Changing a helical minibinder against an NTF2-like protein: what each replacement does at the interface

The target is a nuclear transport factor 2 family protein from an unclassified member of the Chitinophagaceae, and the sequence may be just one domain of it. The binder is a 92-residue helical minibinder. Structures and outcomes alike are computed, not measured, so experiments could show different binding effects.

Target sequence: MHGLTPTYSASFVMDSAKNTETVLALWQEWKSGDLSKSRSHFADSMAFFLADGSSMMGPTDTLMKGMQAYRGSFTKMEKCWKQFCCVKCTDKNENWVAVWGNEIETNQAGEVDTISLQETWRFNKEGKVNMMFQALRKGVPLLRRVNKLNTEF

Starting binder sequence: HDRRERFRRLIEKIRPLLRELRRRLEESKISRGQAEEIMRLLDELERATDPEERREIIRELYYVAADLGDYVPQENLYIVIMIMIYLPDMME

Structure prediction before any mutation:
Amino acid sequence: MHGLTPTYSASFVMDSAKNTETVLALWQEWKSGDLSKSRSHFADSMAFFLADGSSMMGPTDTLMKGMQAYRGSFTKMEKCWKQFCCVKCTDKNENWVAVWGNEIETNQAGEVDTISLQETWRFNKEGKVNMMFQALRKGVPLLRRVNKLNTEF
Amino acid sequence: HDRRERFRRLIEKIRPLLRELRRRLEESKISRGQAEEIMRLLDELERATDPEERREIIRELYYVAADLGDYVPQENLYIVIMIMIYLPDMME
């Protein structure tokens, strides 16, 4: 075996499904369009790194207003997961959920986009989400649509 | 605490994971090029001094790693996740 051994890999252990359940609940509320129940899952400050290259960082209450407004720009929303993995990073005392899935969006003009997404969610020691990173997977129109030049995080 | 030294140490954790993932993906010709691209981007990140350049490289690394998740069998997916966990942490 080349490279580092399980010792450095021992910084990661499999996690329970609890945090995945939180992510799926957040997905359900994203689909519903009312994010009011989502707030309780987040820490007081958040960092969102969105698939279109934009980022939103700061007080969660402020960011949630922006997230609600952005969600409101779509008239229909479906989101389905394909696979996930939950791990705990023991040297940083953080829990992580990675989810691969698809999102089907209908905008105000009636245009329908199918988006292949990957999301990585970080949970602090209080069990609250304090970071989410989104990525598009190849062939997804969203990567070609907006903010793709020299993206800012 | 030298921030450049912190990035160097994180990259040293990621490289062995990429080598192992690449070795396991030798049977899949589709993902081999992506693993090689990640290795090149890690070299660039280690040398980069401009904060905006660093963030751009980290974002590219994350996107390439996320694509690997479509090709990597479930039993190896934990390697992809470990790489992806280190990348967002470097954004802060």
């Amino acid at each position: 075996m080349h490279g580092l051994t399980p010792t450095y890999s021992a910084s990661f252990v499999m996690d329970s499904a609890k945090n995945t359940e939180t992510v799926l609940a957040l997905w359900q509320e994203w689909k519903s369009g009312d994010l009011s129940k989502s707030r309780s899952h987040f820490a007081d400050s958040m960092a969102f790194f969105l698939a279109d290259g934009s980022s939103m960082m700061g007080p969660t209450d402020t960011l949630m207003k922006g997230m609600q407004a952005y969600r409101g720009s779509f008239t229909k929303m479906e989101k389905c997961w394909k696979q996930f993995c939950c791990v705990k990073c023991t040297d940083k005392n953080e829990n992580w959920v990675a989810v691969w899935g698809n999102e089907i969006e209908t905008n105000q003009a009636g245009e329908v986009d199918t988006i292949s997404l990957q999301e990585t969610w970080r949970f602090n020691k209080e069990g609250k989400v304090n970071m989410m990173f989104q990525a598009l997977r190849k062939g997804v129109p969203l990567l070609r649509r907006v903010n793709k030049l020299n993206t800012e995080f | 605490h030298d921030r450049r030294e912190r990035f160097r140490r994180l990259i040293e954790k990621i490289r062995p994971l990429l080598r192992e993932l690449r070795r396991r993906l030798e049977e899949s010709k589709i993902s081999r090029g992506q693993a090689e691209e990640i290795m090149r981007l890690l070299d660039e990140l280690e040398r980069a001094t401009d904060p905006e350049e660093r963030r751009e490289i980290i974002r590219e690394l994350y996107y390439v790693a996320a694509d690997l998740g479509d090709y990597v069998p479930q039993e190896n997916l934990y390697i992809v996740i470990m790489i992806m966990i280190y990348l967002p942490d470097m954004m802060e």

The site is mostly a surface of target strands, with nearby loops at its edge. Its middle is largely nonpolar and aromatic: Phe12, Cys85, Val87, Trp96, Ala98, Trp100, Phe133 and Ala135. Charged target residues lie around it, including Lys82, Asp91, Lys92, Glu94, Arg122 and Arg137. The starting binder covers this surface mainly with helices 3 and 4. Binder Ile81 packs on Cys85, Val87, Ala98 and Trp100, while binder Asp70 forms salt bridges with Lys82 and Arg137. "The reference" below always means the best design so far.

1. The first mutant combines p.Lys13Arg, p.Tyr63Phe and p.Ala66Lys. It ranks far lower than the starting design, which stays the reference. In the reference, Lys13 on helix 1 forms a salt bridge with target Asp91. On helix 3, the Tyr63 side chain hydrogen-bonds to the backbone of Ala51 and packs on Ala135, while Ala66 packs on Gln118 and uses its own backbone to hydrogen-bond to Trp100. The mutant's binding mode is too uncertain to read new contacts. One plausible problem is the long, charged lysine replacing a small alanine at 66, but the three replacements are not separated.

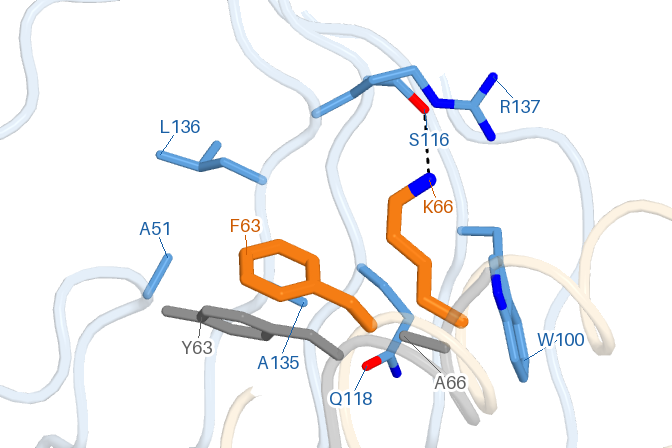
Close-up of p.Ala66Lys and p.Tyr63Phe, old side chains in gray and new ones in orange, with target residues including Ala51, Trp100, Gln118 and Ala135 in blue. These views use one predicted model apiece and draw its polar contacts as dashes; the description keeps to bonds found in a majority of the models.

2. The next mutant carries p.Gln34Phe, p.Gly69Tyr and p.Tyr86Phe. It is expected to be a weaker binder, so the reference is unchanged. Gln34 on helix 2 has no lasting contact with the target. Gly69 on helix 3 hydrogen-bonds through its backbone to Gln83, and Tyr86 on helix 4 packs on Phe12. The prediction gives no dependable placement for the new side chains. Tyrosine is far bulkier than glycine, so crowding near Gln83 is a reasonable suspicion, though the combined result cannot assign blame.

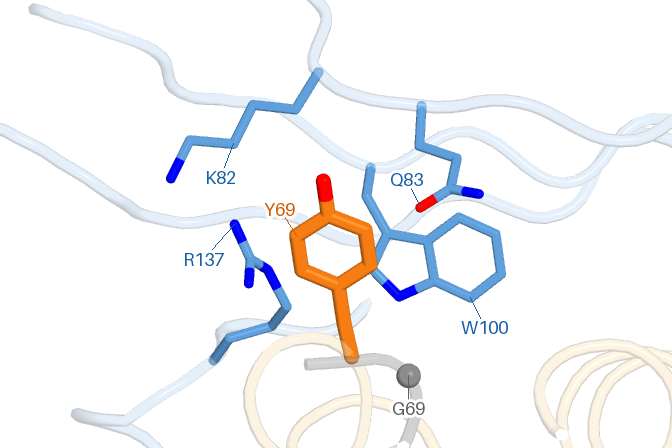
Close-up of p.Gly69Tyr, with target residues Lys82, Gln83, Trp100 and Arg137.

3. Here p.Gln34Tyr is paired with p.Glu92Gln. Predicted binding is stronger, and this mutant becomes the reference. Tyr34, on helix 2, makes only a marginal contact with Gly139. In the loop at the binder's C-terminal end, Glu92 had formed a salt bridge with Arg122 and packed on Met131; Gln92 packs on Phe49 instead. The whole binding pose also shifts. A lost salt bridge does not explain a gain, so the listed contacts leave the improvement unexplained, and neither replacement can claim it alone.

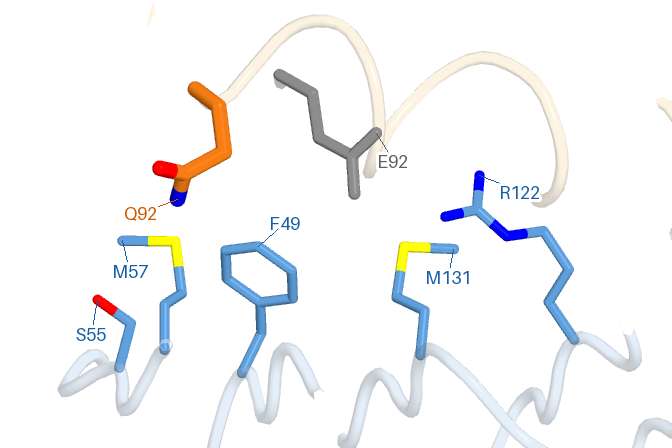
Close-up of p.Glu92Gln, with target residues Phe49, Ser55, Met57, Arg122 and Met131.

4. A single replacement follows, p.Asp89Arg on helix 4. It ranks better and is carried forward as the reference. Asp89 had formed a salt bridge with target Arg122. Arg89 reverses the charge and forms salt bridges with Asp91 and Glu94, while also packing on Lys92. A positive side chain suits these two acidic neighbors, which probably contributes to the gain. Elsewhere, binder Asp67 gains a salt bridge with Arg144 and Ile81 packs on Val87 and Trp96, while Met91 no longer packs on Phe133.

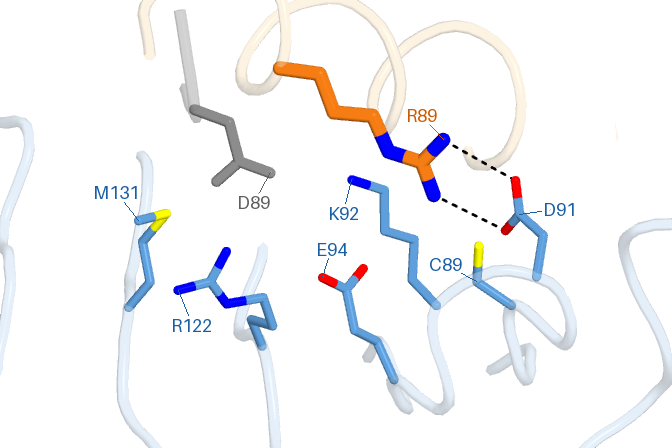
Close-up of p.Asp89Arg, with target residues Asp91, Lys92, Glu94 and Arg122 among those drawn.

5. This mutant has p.Arg24His, p.Gly69Arg and p.Leu77Glu. The set is predicted to be damaging, by a large margin, and the reference stays. Arg24 on helix 1 hydrogen-bonds to Thr7, and Gly69 contributes its backbone hydrogen bond to Gln83. Leu77 on helix 4 packs on Gln83, Phe84, Cys85 and Trp100. No trustworthy arrangement emerges for the mutant. Putting a negatively charged glutamate where leucine meets a largely nonpolar surface is a likely liability, but its share of the loss is unknown.

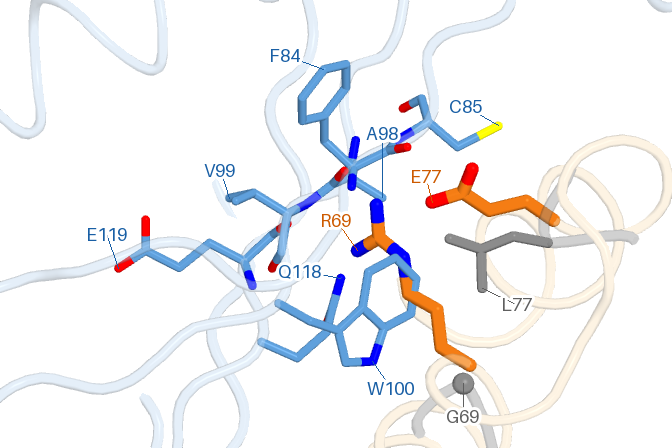
Close-up of p.Leu77Glu and p.Gly69Arg laid onto the earlier design's pose, with target residues including Phe84, Cys85 and Trp100.

6. Next comes p.Arg59Lys alone, on helix 3. It is predicted to be tolerated, ranking about level with the reference, which is kept. Arg59 only grazes Gly53, and Lys59 has no lasting target contact. The salt bridge between binder Asp67 and target Arg144 also disappears. Both side chains are positively charged and the original contact is slight, so there is probably little here to lose.

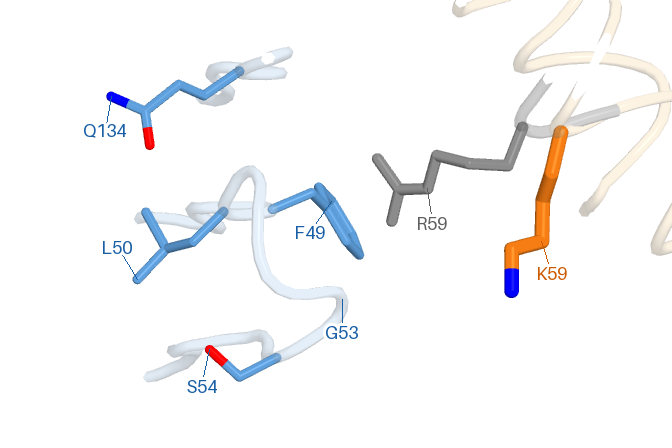
Close-up of p.Arg59Lys, with target residues Phe49, Leu50, Gly53, Ser54 and Gln134.

7. The mutant combines p.Glu37Gln, p.Gln74Glu and p.Arg89Val. It ranks much the same as the reference, which does not change. Position 37 on helix 2 has no steady target contact before or after. On helix 4, Gln74 loses its side-chain hydrogen bond to the backbone of Phe84, and Arg89 loses its salt bridges with Asp91 and Glu94 and its packing on Lys92. Binder Tyr62 now packs on Gln118 and Tyr71 on Val140, but Asp67 loses Arg144 and Tyr78 loses Tyr8. The gains may offset the losses; the trio cannot show whether valine alone would be neutral.

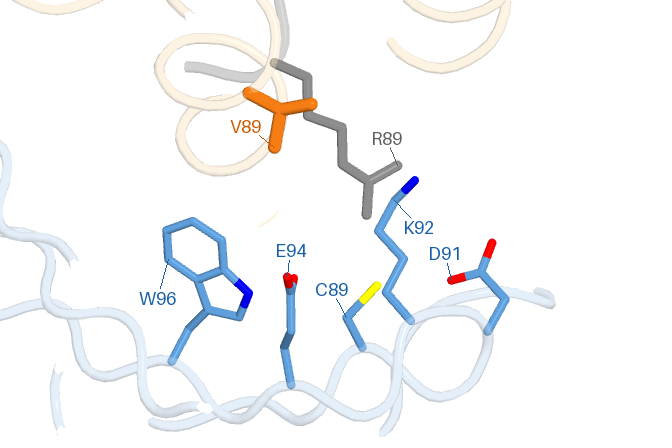
Close-up of p.Arg89Val, with target residues Cys89, Asp91, Lys92, Glu94 and Trp96.

8. One replacement, p.Ile81Leu, is made in the middle of helix 4. The mutant ranks far higher and becomes the reference. Ile81 packs on Cys85, Val87, Trp96, Val97 and Ala98; Leu81 keeps most of that surface, exchanging Val97 for Cys86. Both side chains are nonpolar and suit this patch, but such similar contacts do not account for so large a gain. Two contacts even vanish elsewhere: Asp67 with Arg144, and Tyr78 with Tyr8.

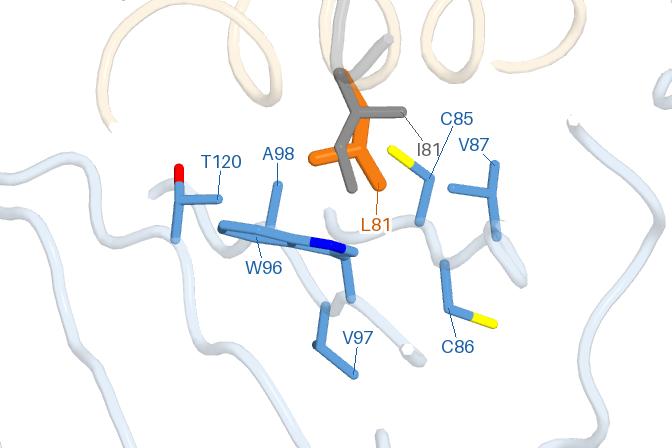
Close-up of p.Ile81Leu, with target residues including Cys85, Cys86, Val87, Trp96, Val97 and Ala98.

9. This mutant carries p.Ala66Tyr and p.Tyr78Phe. Predicted binding is weaker, and the reference holds. Tyr66 retains the backbone hydrogen bond to Trp100 and adds much more: packing on Trp100, Ser116, Gln118, Ala135, Leu136 and Arg137, plus side-chain hydrogen bonds to Ser116 and its backbone. Phe78 packs on Tyr8 and Met14, where Tyr78 only brushed Cys85 and Val87. Yet the pose shifts, and binder Asp70 loses its salt bridge with Arg137 while Asp67 gains one. The large ring at 66 may impose a costly rearrangement, but the contacts alone do not settle it.

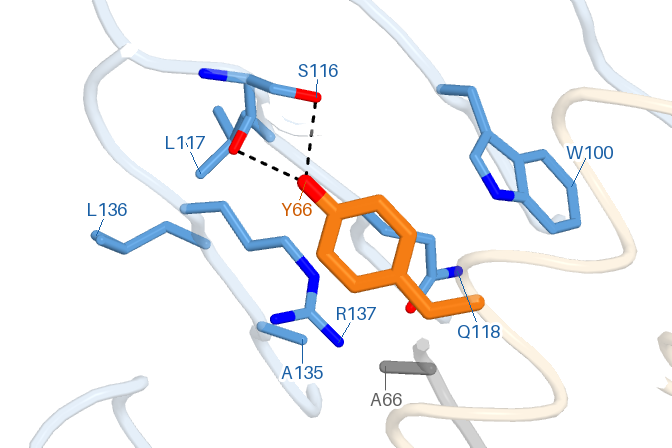
Close-up of p.Ala66Tyr, with target residues including Trp100, Ser116, Gln118, Ala135 and Arg137.

10. The replacements are p.Val72Thr, p.Leu81Lys and p.Arg89Gln. Together they rank far worse, leaving the reference in place. Val72, in a loop, barely meets Gln83. Leu81 packs on Cys85, Cys86, Val87, Trp96 and Ala98, and Arg89 forms a salt bridge with Asp91 while packing on Lys92. The mutant's pose is too unsettled to interpret. A charged lysine is a poor match for the mostly nonpolar patch under position 81, making it a plausible contributor, though not an isolated cause.

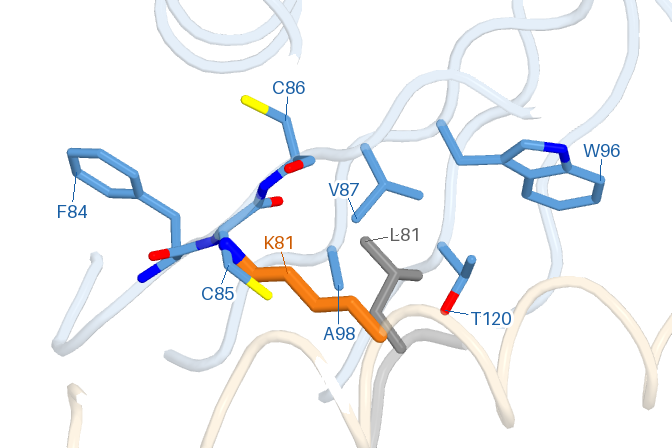
Close-up of p.Leu81Lys laid onto the earlier design's pose, with target residues including Cys85, Cys86, Val87, Trp96 and Ala98.

11. The replacement p.Arg59Lys is tried again, now in the newer reference. Predicted binding is essentially unchanged, and the reference remains. This time Arg59 packs on Gly53, whereas Lys59 has only a faint contact with Leu149. Binder Tyr78 also packs on Tyr8. Retaining the positive charge may help make the exchange harmless, although no salt bridge is seen at this position.

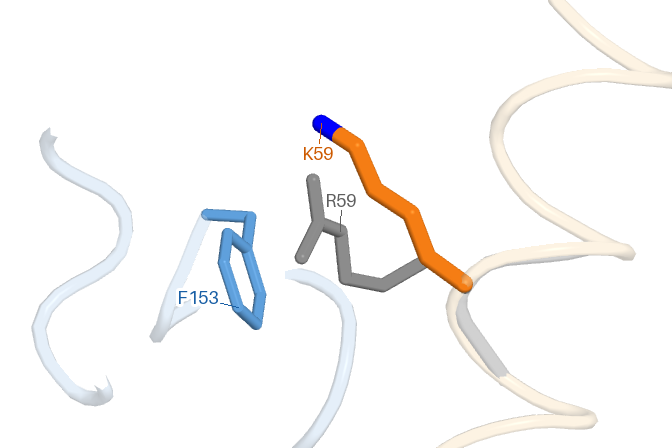
Close-up of p.Arg59Lys, the old binder laid onto the new pose, with target residue Phe153.

12. Here p.Gln74Tyr stands alone on helix 4. It ranks on a par with the reference, which is retained. Both glutamine and tyrosine hydrogen-bond through their side chains to the backbone of Phe84. That shared polar contact may be why the change is tolerated. Binder Ile85 gains packing on Cys89, while Val80 loses its packing on Trp100.

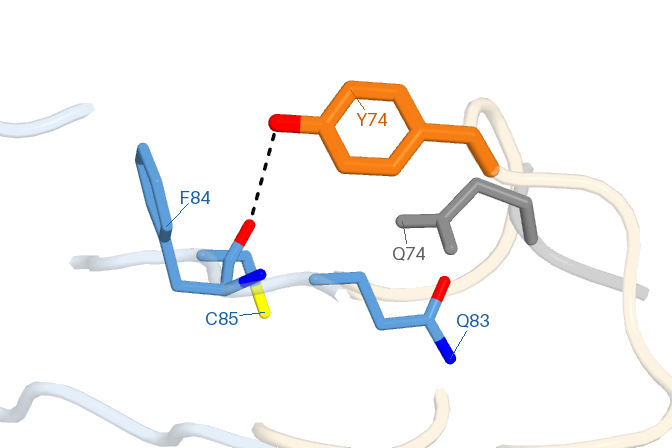
Close-up of p.Gln74Tyr, with target residues Gln83, Phe84 and Cys85.

13. The mutant combines p.Tyr62Leu, p.Leu81Val and p.Pro88Ile. It is expected to be a stronger binder and takes over as the reference. On helix 3, Tyr62 gives up side-chain hydrogen bonds to Gln118, Thr120 and the backbone of Phe133; Leu62 keeps only packing on Phe133. On helix 4, Val81 packs on Cys85, Val87, Ala98 and Trp100. Also on helix 4, Pro88 had packed on Phe133 alone, while Ile88 reaches Trp96, Thr120, Met131 and Phe133. The broader nonpolar contact at 88 may compensate for the lost hydrogen bonds, but credit belongs to the set.

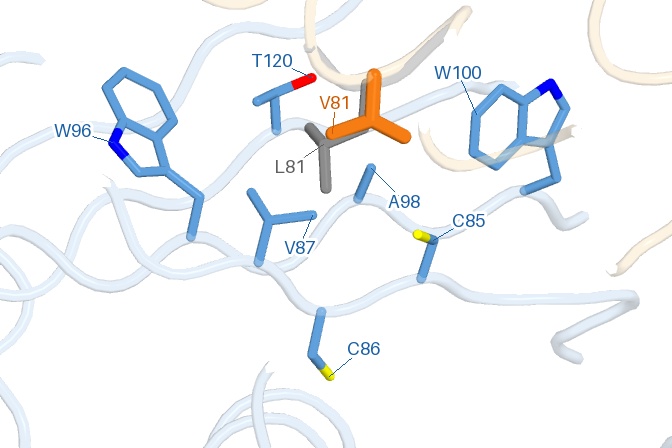
Close-up of p.Leu81Val, with target residues including Cys85, Val87, Trp96, Ala98 and Trp100.

14. This mutant has p.Gln74Tyr and p.Met84Thr, both on helix 4. The pair is predicted to be tolerated, with no clear change in rank, so the reference stands. Tyr74 again preserves the side-chain hydrogen bond to the backbone of Phe84. Met84 packs on Trp100 and Gln118, but the smaller Thr84 only skims Gln118 and Thr120. Binder Asp67 shifts its packing from Lys138 to Arg137 and gains a hydrogen bond to the backbone of Gly139. These changes may offset the reduced packing at 84.

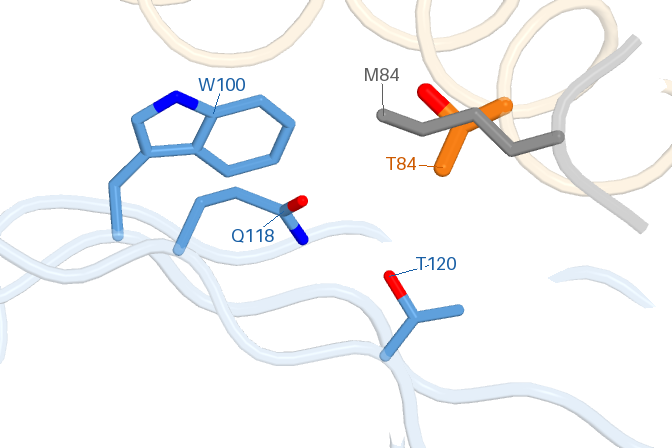
Close-up of p.Met84Thr, with target residues Trp100, Gln118 and Thr120.

15. The replacements are p.Tyr63Leu, p.Ala66His and p.Tyr78Val. The mutant ranks lower, and the reference is kept. Tyr63 hydrogen-bonds through its side chain to the backbone of Ala51 and packs on Ala135 and Leu136; Leu63 merely touches Leu136 and Arg137. His66 keeps the backbone hydrogen bond to Trp100 and adds packing on Ala135. Val78 exchanges Tyr8 for Cys85 while still packing on Met14. Leucine cannot replace tyrosine's side-chain hydrogen bond, a likely cost, but the other two changes may matter too. Binder Asp70 also loses its salt bridge with Arg137, as Asp67 gains one.

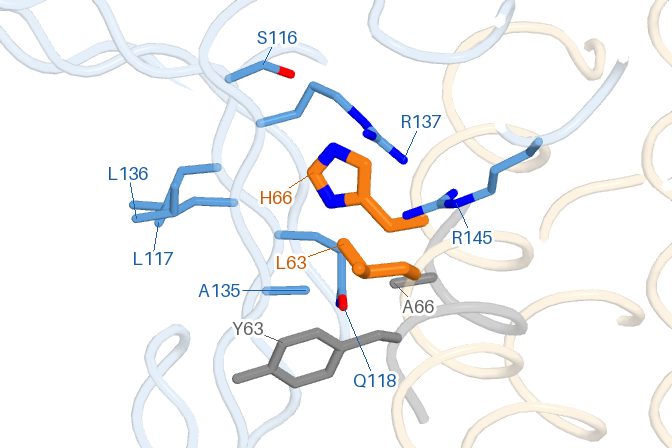
Close-up of p.Ala66His and p.Tyr63Leu, with target residues including Ser116, Gln118, Ala135, Leu136 and Arg137.

The overall best is the mutant from paragraph 13, which also carries the replacements kept from paragraphs 3, 4 and 8, with valine now at 81. It ranks far better than the starting design.

Final binder sequence: HDRRERFRRLIEKIRPLLRELRRRLEESKISRGYAEEIMRLLDELERATDPEERREIIRELLYVAADLGDYVPQENLYIVVMIMIYLIRMMQ

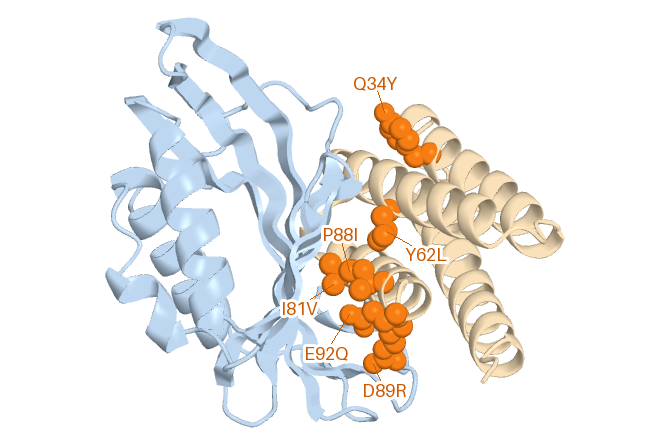
The whole final complex, target in pale blue and binder in pale orange, with side chains that differ from the start shown as orange spheres.

What does this target want from a binder? The predictions favor a nonpolar face on helix 4. Position 81 is central: leucine beats isoleucine when tested alone, valine appears in a better set, and lysine appears in a far worse one. Leucine at 77 fits the same pattern, since the set containing glutamate there does badly. Isoleucine at 88 looks promising, but is tested only alongside other changes.

On helix 3, the predictions favor keeping Tyr63, Ala66 and Gly69. Phenylalanine or leucine at 63, lysine, tyrosine or histidine at 66, and tyrosine or arginine at 69 all occur in lower-ranking mutants, though never alone. Extra contacts at 66 do not guarantee a better rank. Leucine at 62 is acceptable within the winning set, even with fewer hydrogen bonds.

At the charged edge, arginine at 89 suits Asp91 and Glu94 better than aspartate does. It may not be essential, because a set containing valine there ranks about the same. Asp70 can pair with Lys82 and Arg137, but is never replaced. Positions 59 and 74 look forgiving: lysine works at 59, and tyrosine at 74. Threonine at 84 is tolerated alongside Tyr74. The main things to avoid are charge against the nonpolar center and bulk at the small helix 3 positions, with the caution that most evidence for both comes from combined replacements.